Client: The target is 7-cyano-7-deazaguanine synthase from Oceanobacillus iheyensis: MTGKKAVVILSGGLDSTTCMGVGKEAGYELYPISFHYGQRHDREIENAKKVASYFNVTEHKVFSLEFLKEIGGSSLTDQSMEVSQEGVGEDVPNTYVPGRNTIFLSIAASYAEAIGAEKIYVGVSAVDYSGYPDCRPEFIEAMQQTIYQGTNANPAMTIEAPLIDLSKGDTVKLGMKLNVPYHLTTSCYLGGEEACGECDSCRLRLQGFEEAGATDPIKYM

The starting design is a 66-residue minibinder: MVRVRVADRRLRLKTIEILKRRRPDIAIWYQRRGGDYLVALGDGIPDDELERAVREALEEARELLR

Structure prediction before any mutation:
Amino acid sequence: MTGKKAVVILSGGLDSTTCMGVGKEAGYELYPISFHYGQRHDREIENAKKVASYFNVTEHKVFSLEFLKEIGGSSLTDQSMEVSQEGVGEDVPNTYVPGRNTIFLSIAASYAEAIGAEKIYVGVSAVDYSGYPDCRPEFIEAMQQTIYQGTNANPAMTIEAPLIDLSKGDTVKLGMKLNVPYHLTTSCYLGGEEACGECDSCRLRLQGFEEAGATDPIKYM
Amino acid sequence: MVRVRVADRRLRLKTIEILKRRRPDIAIWYQRRGGDYLVALGDGIPDDELERAVREALEEARELLR
């Protein structure tokens, strides 16, 4: 007998926090997981904890993946690389962390199997992140098939990517209707107390609130 | 809240685009539930109106992608 449990990959950002709202609206007991993977700052994890507390979750696991700093290849984990401020394009930006969602979804599947969760929520959007290969619907489907073959879950677990077809503005509209606590979230790659407003993530976030006709509730420099 | 099955991703994207213009008061997102669905929600909007709005946007999307 399996309860309605869902694992949510929760980064403390706008997209993953919206997934918490979607999972709650669908009636799932939420089991968020967050990853400390050597990103340039700890603010994401701090905000993820605040978001998990806001949703009054039973358990919020934080996993350390510090080895990603040793792999490198991203301005988010390699302090010698400058964080992109050029905007989102078709090419893979230097803020892409190699294999990140592959690693996250694999860990999420293991945890989901262990707790009997039937859903894994991931906050990817192919509309806003076309340069990120691990945000594409083809990637999600491939991971879904891998999880079907590689786990012994009953019921079988399914990856939910509710934002896959949404722009950032569509995501903000959804989150507002679901009363998602965007004031507790962060998107800035630089990690200051106030968001920089100029990195790729800040630009997308600000554009999203503008498209939604709303004011972003976090502070900017 | 309503769910409308739309298996084709191109059709889902176009439907979202059309609904966004016609009914900015309706939120819509993707759900996998034994199939591919668009889920719609609006504050104080009855389910029959939500479903009609989504299906009308879907029909326009079909015509535009034909």
């Amino acid at each position: 007998m399996t309860g309605k449990k869902a694992v949510v990959i929760l980064s403390g950002g706008l997209d993953s926090t919206t997934c918490m709202g979607v999972g709650k609206e669908a009636g799932y007991e939420l089991y968020p997981i967050s990853f400390h993977y050597g990103q340039r700052h700890d603010r994401e994890i701090e905000n993820a904890k605040k978001v998990a507390s806001y949703f009054n979750v039973t358990e919020h696991k934080v996993f350390s993946l510090e080895f990603l700093k040793e792999i490198g290849g991203s301005s988010l984990t390699d302090q010698s690389m400058e964080v992109s401020q050029e905007g989102v394009g078709e090419d893979v930006p230097n803020t892409y962390v190699p294999g990140r969602n592959t690693i996250f979804l694999s860990i999420a599947a293991s945890y989901a199997e262990a707790i009997g969760a039937e859903k894994i929520y991931v906050g990817v959007s192919a509309v806003d992140y076309s340069g990120y290969p691990d945000c594409r619907p083809e990637f999600i489907e491939a991971m879904q098939q891998t999880i079907y073959q590689g786990t012994n879950a009953n019921p079988a677990m399914t990856i939910e990517a509710p934002l896959i077809d949404l722009s950032k503005g569509d995501t903000v509209k959804l989150g507002m209707k679901l009363n998602v606590p965007y004031h507790l979230t962060t998107s800035c790659y630089l990690g200051g107390e106030e968001a920089c407003g100029e990195c790729d993530s800040c630009r997308l976030r600000l554009q999203g609130f503008e498209e939604a006709g709303a004011t972003d509730p976090i502070k900017y420099m | 809240m309503v769910r409308v099955r739309v298996a084709d991703r191109r059709l889902r994207l176009k439907t979202i685009e059309i609904l966004k213009r016609r009914r900015p008061d309706i939120a819509i997102w993707y759900q996998r539930r034994g199939g591919d669905y668009l889920v719609a929600l609006g504050d104080g909007i009855p389910d029959d109106e939500l479903e009609r709005a989504v299906r009308e946007a879907l029909e326009e999307a079909r015509e535009l992608l034909r």

How does it sit?

Consultant: All structures and binding outcomes here are computed, with nothing measured in an experiment. The binder's first helix forms salt bridges with target Asp165 and Asp170. Its second strand lays Ala27, Trp29 and Tyr30 across a hydrophobic patch including target Val22, Pro162, Ile164 and Leu174. This design is our reference until a variant outranks it.

Client: The first trial puts tyrosine in place of Arg32 and asparagine in place of Asp43. These binder loop residues form salt bridges with target Glu141 and Lys177, respectively.

Consultant: Computed binding goes down, and no reliable pose emerges. Both swaps remove a paired charge, so either could be responsible.

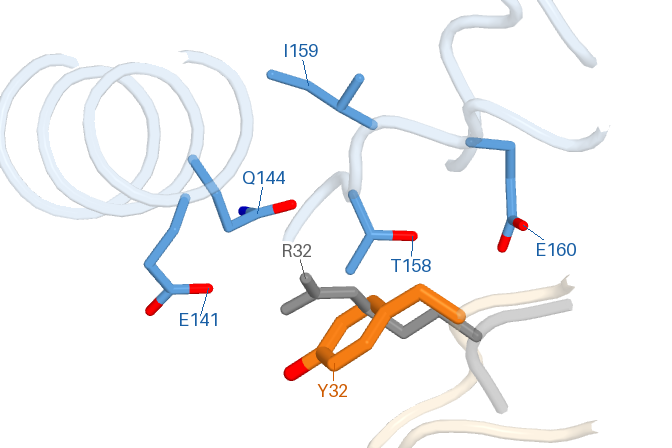
Tyrosine in place of Arg32, with the old side chain gray, the new one orange, and target residues including Glu141 and Glu160 blue. Only one of the repeated predictions is pictured each time, with dashes for its possible hydrogen bonds; some don't hold up in repeat predictions, and the text doesn't count them.

Client: What about histidine in place of Tyr30 and tyrosine in place of Gln31? Tyr30 shares a backbone hydrogen bond with target Pro162 and rests against it and Ile164; Gln31 grazes target Glu160.

Consultant: The pair ranks far worse, with its placement uncertain. Histidine may be too polar for that patch, though the swaps aren't separated.

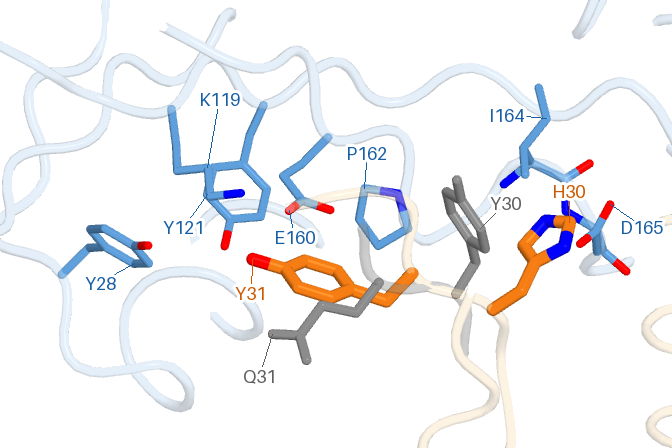
Histidine and tyrosine in place of Tyr30 and Gln31, overlaid on the reference pose near target Glu160 and Pro162.

Client: Next come proline in place of Arg12, glutamine in place of Lys20 and leucine in place of Ile26. The two helix residues pair with target Asp165 and Asp170, while loop residue Ile26 brushes target Lys177.

Consultant: This is predicted to bind far more weakly. Without a dependable pose, I can only suspect the lost charges and proline's tendency to break helices.

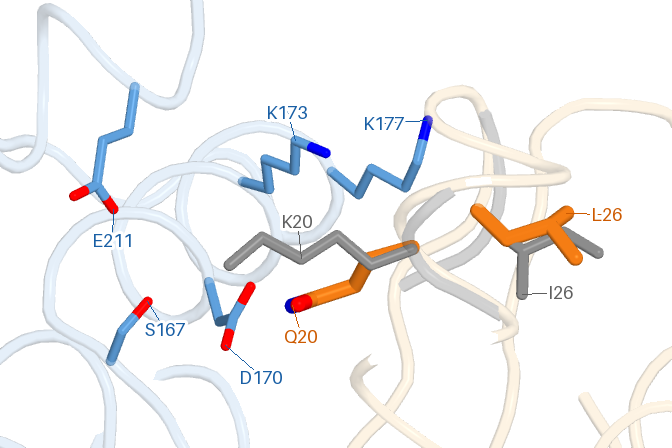
Glutamine and leucine in place of Lys20 and Ile26, overlaid on the reference pose near target Asp170 and Lys177.

Client: And glutamate in place of Ala27, which nestles against target Leu174 and Lys177?

Consultant: It ranks worse, and its contacts are unresolved. Despite the nearby lysine, a larger, charged side chain probably fits poorly against the leucine.

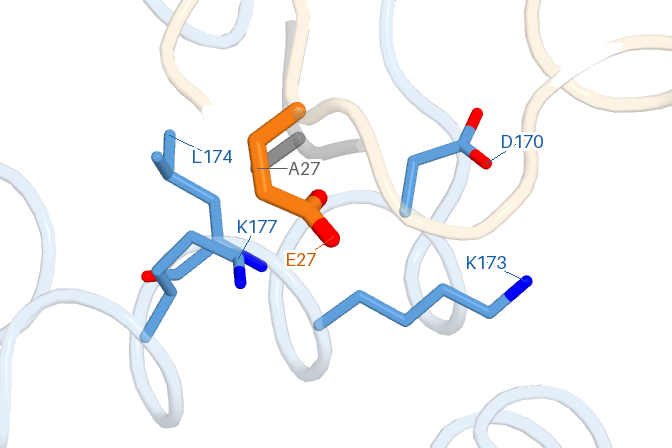
Glutamate in place of Ala27, near target Leu174 and Lys177.

Client: What does methionine do in place of Tyr30, the strand residue on target Pro162 and Ile164?

Consultant: Computed binding goes down sharply, leaving no trustworthy pose. Hydrophobicity alone seems insufficient; tyrosine's broad, flat ring may matter.

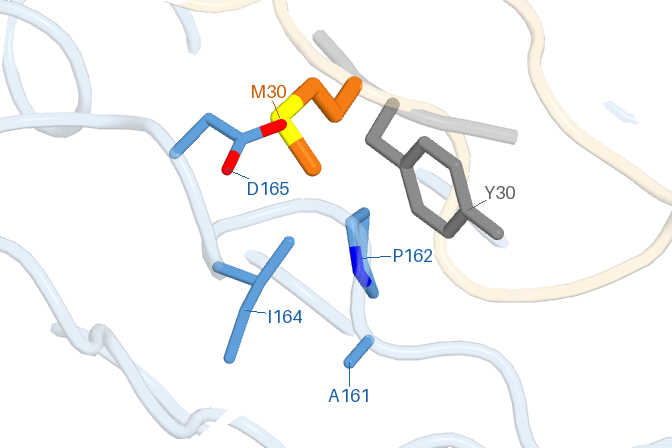
Methionine in place of Tyr30, overlaid on the reference pose near target Pro162 and Ile164.

Client: Take proline in place of Met1 and isoleucine in place of Leu41. Met1 leans on target Glu25; Leu41, on the third strand, skims target Glu25, Lys177 and Leu178.

Consultant: That ranks better, and both swaps enter the reference. Pro1 keeps the Glu25 contact and Ile41 remains peripheral. Target Lys173 now hydrogen-bonds to the backbone of binder Pro24 and Ile26 and meets Ala27. A subtle reseating may explain the gain, but neither swap can claim it alone.

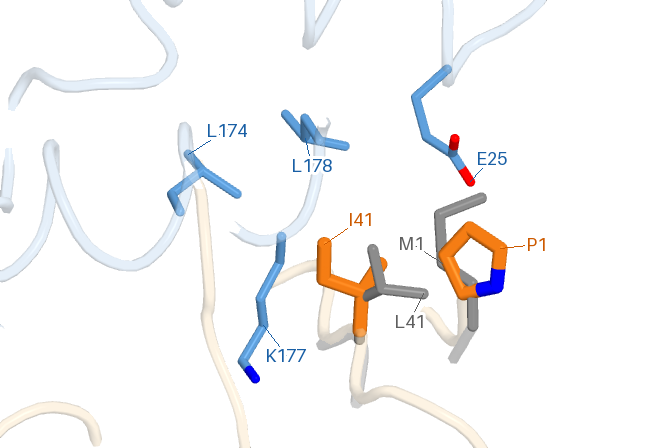
Proline and isoleucine in place of Met1 and Leu41, near target Glu25 and Leu178.

Client: Now lysine in place of Ile16, arginine in place of Ile26 and phenylalanine in place of Ile28? Here Ile16 lies against target Asp165, Ile26 has that backbone bond, and Ile28 hardly reaches target Leu166 and Leu174.

Consultant: The variant is predicted to bind much more weakly and cannot be placed reliably. Putting charges at two hydrophobic positions might disturb packing.

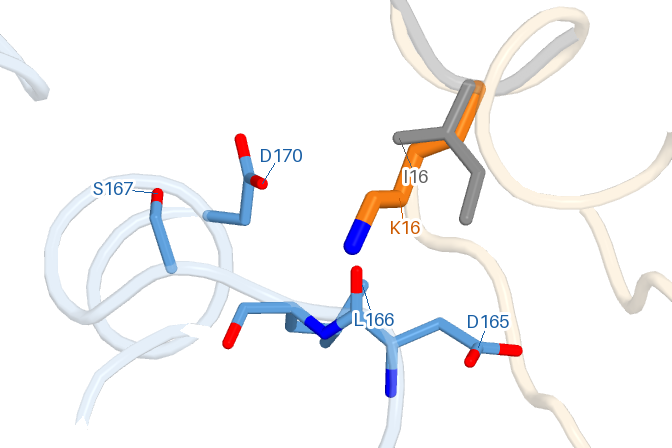
Lysine in place of Ile16, overlaid on the reference pose near target Asp165 and Leu166.

Client: How about leucine in place of Arg9, the helix residue that touches target Pro137 and pairs with Asp165?

Consultant: Computed binding goes down. Leucine scarcely reaches either partner, and binder Arg33 loses a backbone bond to target Glu160. Arginine's reach and charge both appear useful.

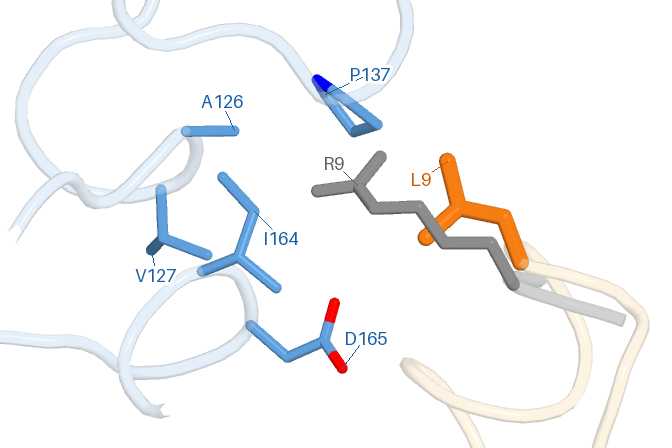
Leucine in place of Arg9, near target Pro137 and Asp165.

Client: Another trial has aspartate in place of Pro1, alanine in place of Leu13 and glutamate in place of Tyr30. They contact target Glu25, Asp165 and the Pro162 patch, respectively.

Consultant: It ranks far worse, with no clear pose. Losing Tyr30 is a likely cause, given the methionine result, though repulsion from Glu25 or reduced helix packing could contribute.

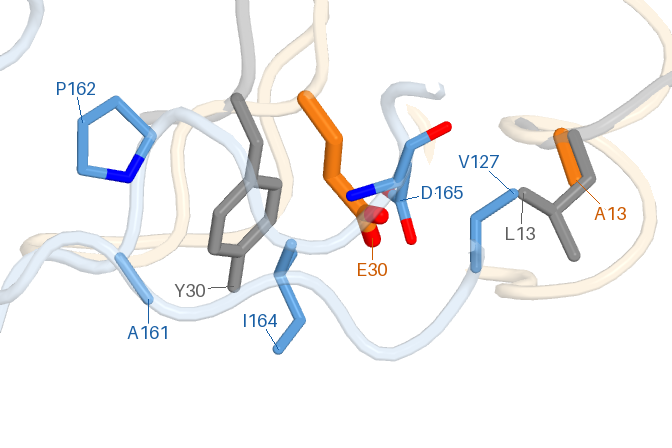
Alanine and glutamate in place of Leu13 and Tyr30, overlaid on the reference pose near target Pro162 and Asp165.

Client: And lysine in place of Arg9, with alanine in place of both Leu13 and Asp25? The first two meet target Asp165; the loop backbone at Asp25 bonds to target Lys177.

Consultant: Computed binding goes down steeply. The geometry is uncertain, but shortening two side chains around Asp165 may loosen the helix's hold.

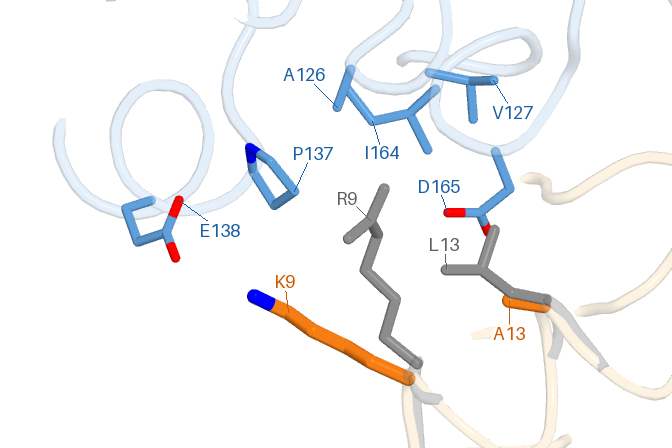
Lysine and alanine in place of Arg9 and Leu13, overlaid on the reference pose near target Pro137 and Asp165.

Client: What of tryptophan alone in place of Asp25, with its backbone bond to target Lys177?

Consultant: It is predicted to bind far more weakly and has no settled pose. A backbone contact doesn't explain that; perhaps aspartate helps shape the loop.

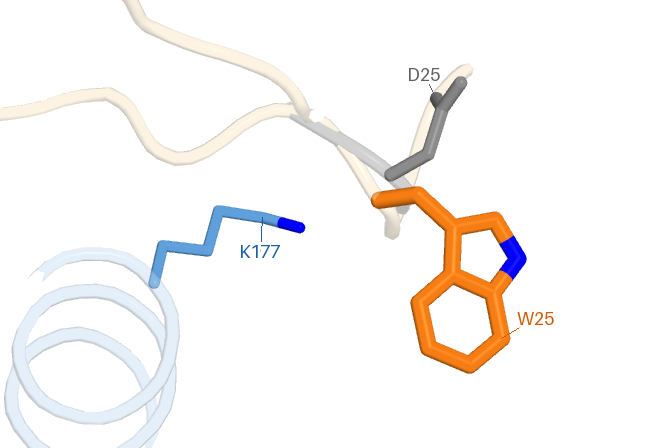
Tryptophan in place of Asp25, overlaid on the reference pose near target Lys177.

Client: Suppose the only swap is phenylalanine in place of Ile28, the strand residue grazing target Leu166 and Leu174.

Consultant: Computed binding goes up, making this the reference. The ring settles against target Leu166 and Asp170, probably filling space isoleucine leaves open. That points to Lys16, Arg26 or both as the trouble in the earlier triple swap.

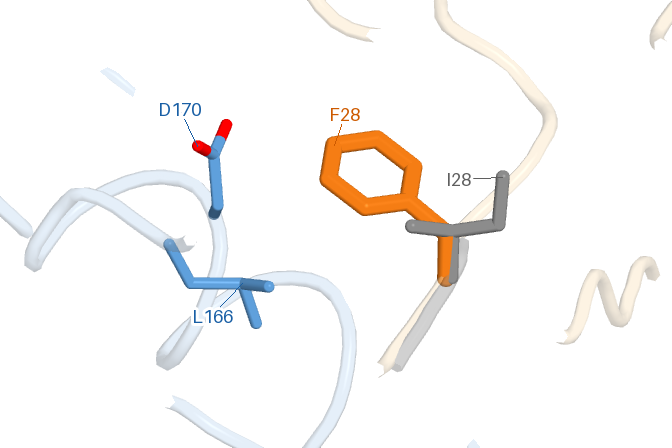
Phenylalanine in place of Ile28, near target Leu166 and Asp170.

Client: And serine in place of Arg33, a loop residue now without any lasting target contact?

Consultant: This is predicted to bind more tightly and is carried forward. Serine hydrogen-bonds to target Lys119 and Glu160 and touches Thr158, while binder Arg32 gains a bond to target Gln144. A small, neutral polar group plausibly suits the space beside a lysine better than another positive charge.

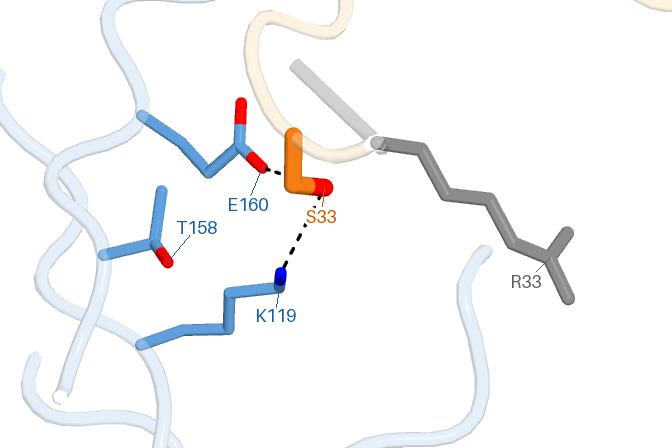
Serine in place of Arg33, near target Lys119, Thr158 and Glu160.

Client: What about isoleucine in place of Trp29, which covers target Val22, Glu25, Pro162 and Leu174?

Consultant: That ranks far worse. Isoleucine keeps the hydrophobic partners but loses Glu25, as do binder Pro1 and Ile41. Tryptophan's breadth seems necessary to span this surface.

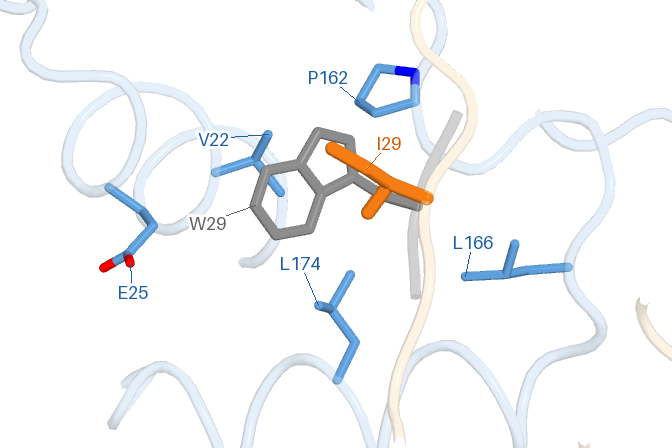
Isoleucine in place of Trp29, near target Val22, Glu25, Pro162 and Leu174.

Client: Consider lysine in place of Arg9 and arginine in place of Ile16. Arg9 pairs with target Asp165; Ile16 now only brushes it and Asp170.

Consultant: Computed binding goes down a long way. Arg16 forms a salt bridge with Asp165, but Lys9 makes none and scarcely meets target Pro137. The relocated bridge apparently cannot compensate, though either swap could be costly.

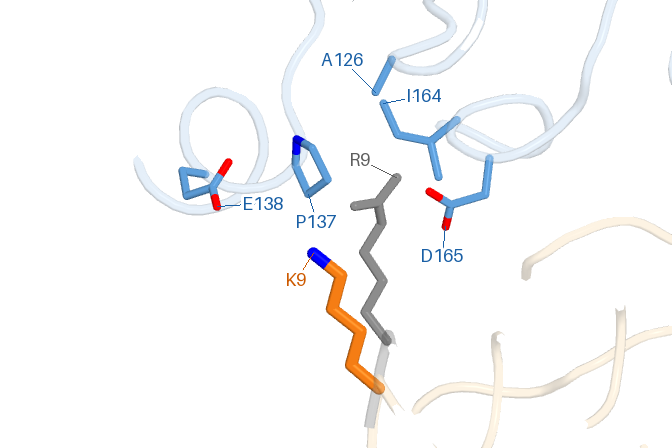
Lysine in place of Arg9, near target Pro137 and Asp165.

Client: And phenylalanine in place of Pro24, whose loop backbone bonds to target Lys173?

Consultant: It ranks about the same, so the reference keeps proline. The backbone bond survives and the ring reaches target Ala212, seemingly adding little.

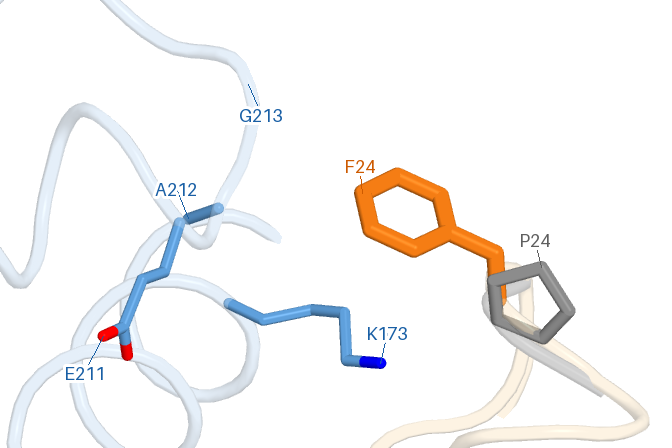
Phenylalanine in place of Pro24, near target Lys173 and Ala212.

Client: What about arginine in place of Lys20, histidine in place of Asp36 and leucine in place of Ile41? Lys20 pairs with target Asp170, loop residue Asp36 has no consistent partner, and Ile41 rests on target Glu25.

Consultant: Computed binding goes up, and all three join the reference. Arg20 keeps the salt bridge, His36 grazes target Glu141, and the restored Leu41 sits against target Leu178. Removing a negative charge near Glu141 or pairing the leucines might help, but no swap is isolated.

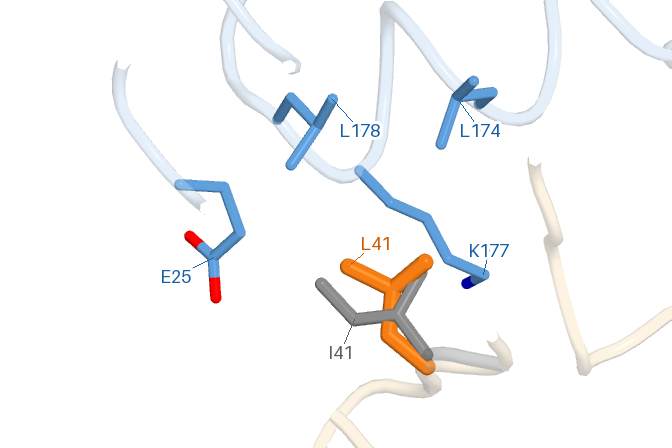
Leucine in place of Ile41, near target Glu25 and Leu178.

Client: Which design comes out on top?

Consultant: That one, which ranks far better than the start and has a confidently predicted interface: PVRVRVADRRLRLKTIEILRRRRPDIAFWYQRSGGHYLVALGDGIPDDELERAVREALEEARELLR

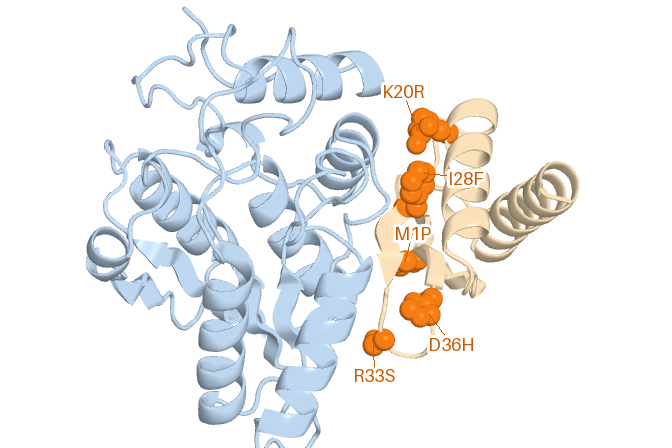
The final complex, with the target pale blue, the binder pale orange and side chains differing from the start as orange spheres.

Client: So what does this target want?

Consultant: The predictions favor an aromatic strand: Phe28 against target Leu166, Trp29 across target Val22, Glu25, Pro162 and Leu174, and Tyr30 on target Pro162 and Ile164, with small Ala27 alongside. Around it they favor complementary charges: Arg9 and Arg12 for target Asp165, Arg20 for target Asp170, Arg32 for target Glu141, and Asp43 for target Lys177. Of those charges, only Arg9 is varied alone. Small, polar Ser33 suits target Lys119 and Glu160. The predictions disfavor giving up the large rings at binder positions 29 and 30, shortening Arg9, or placing glutamate at 27 or tryptophan at 25.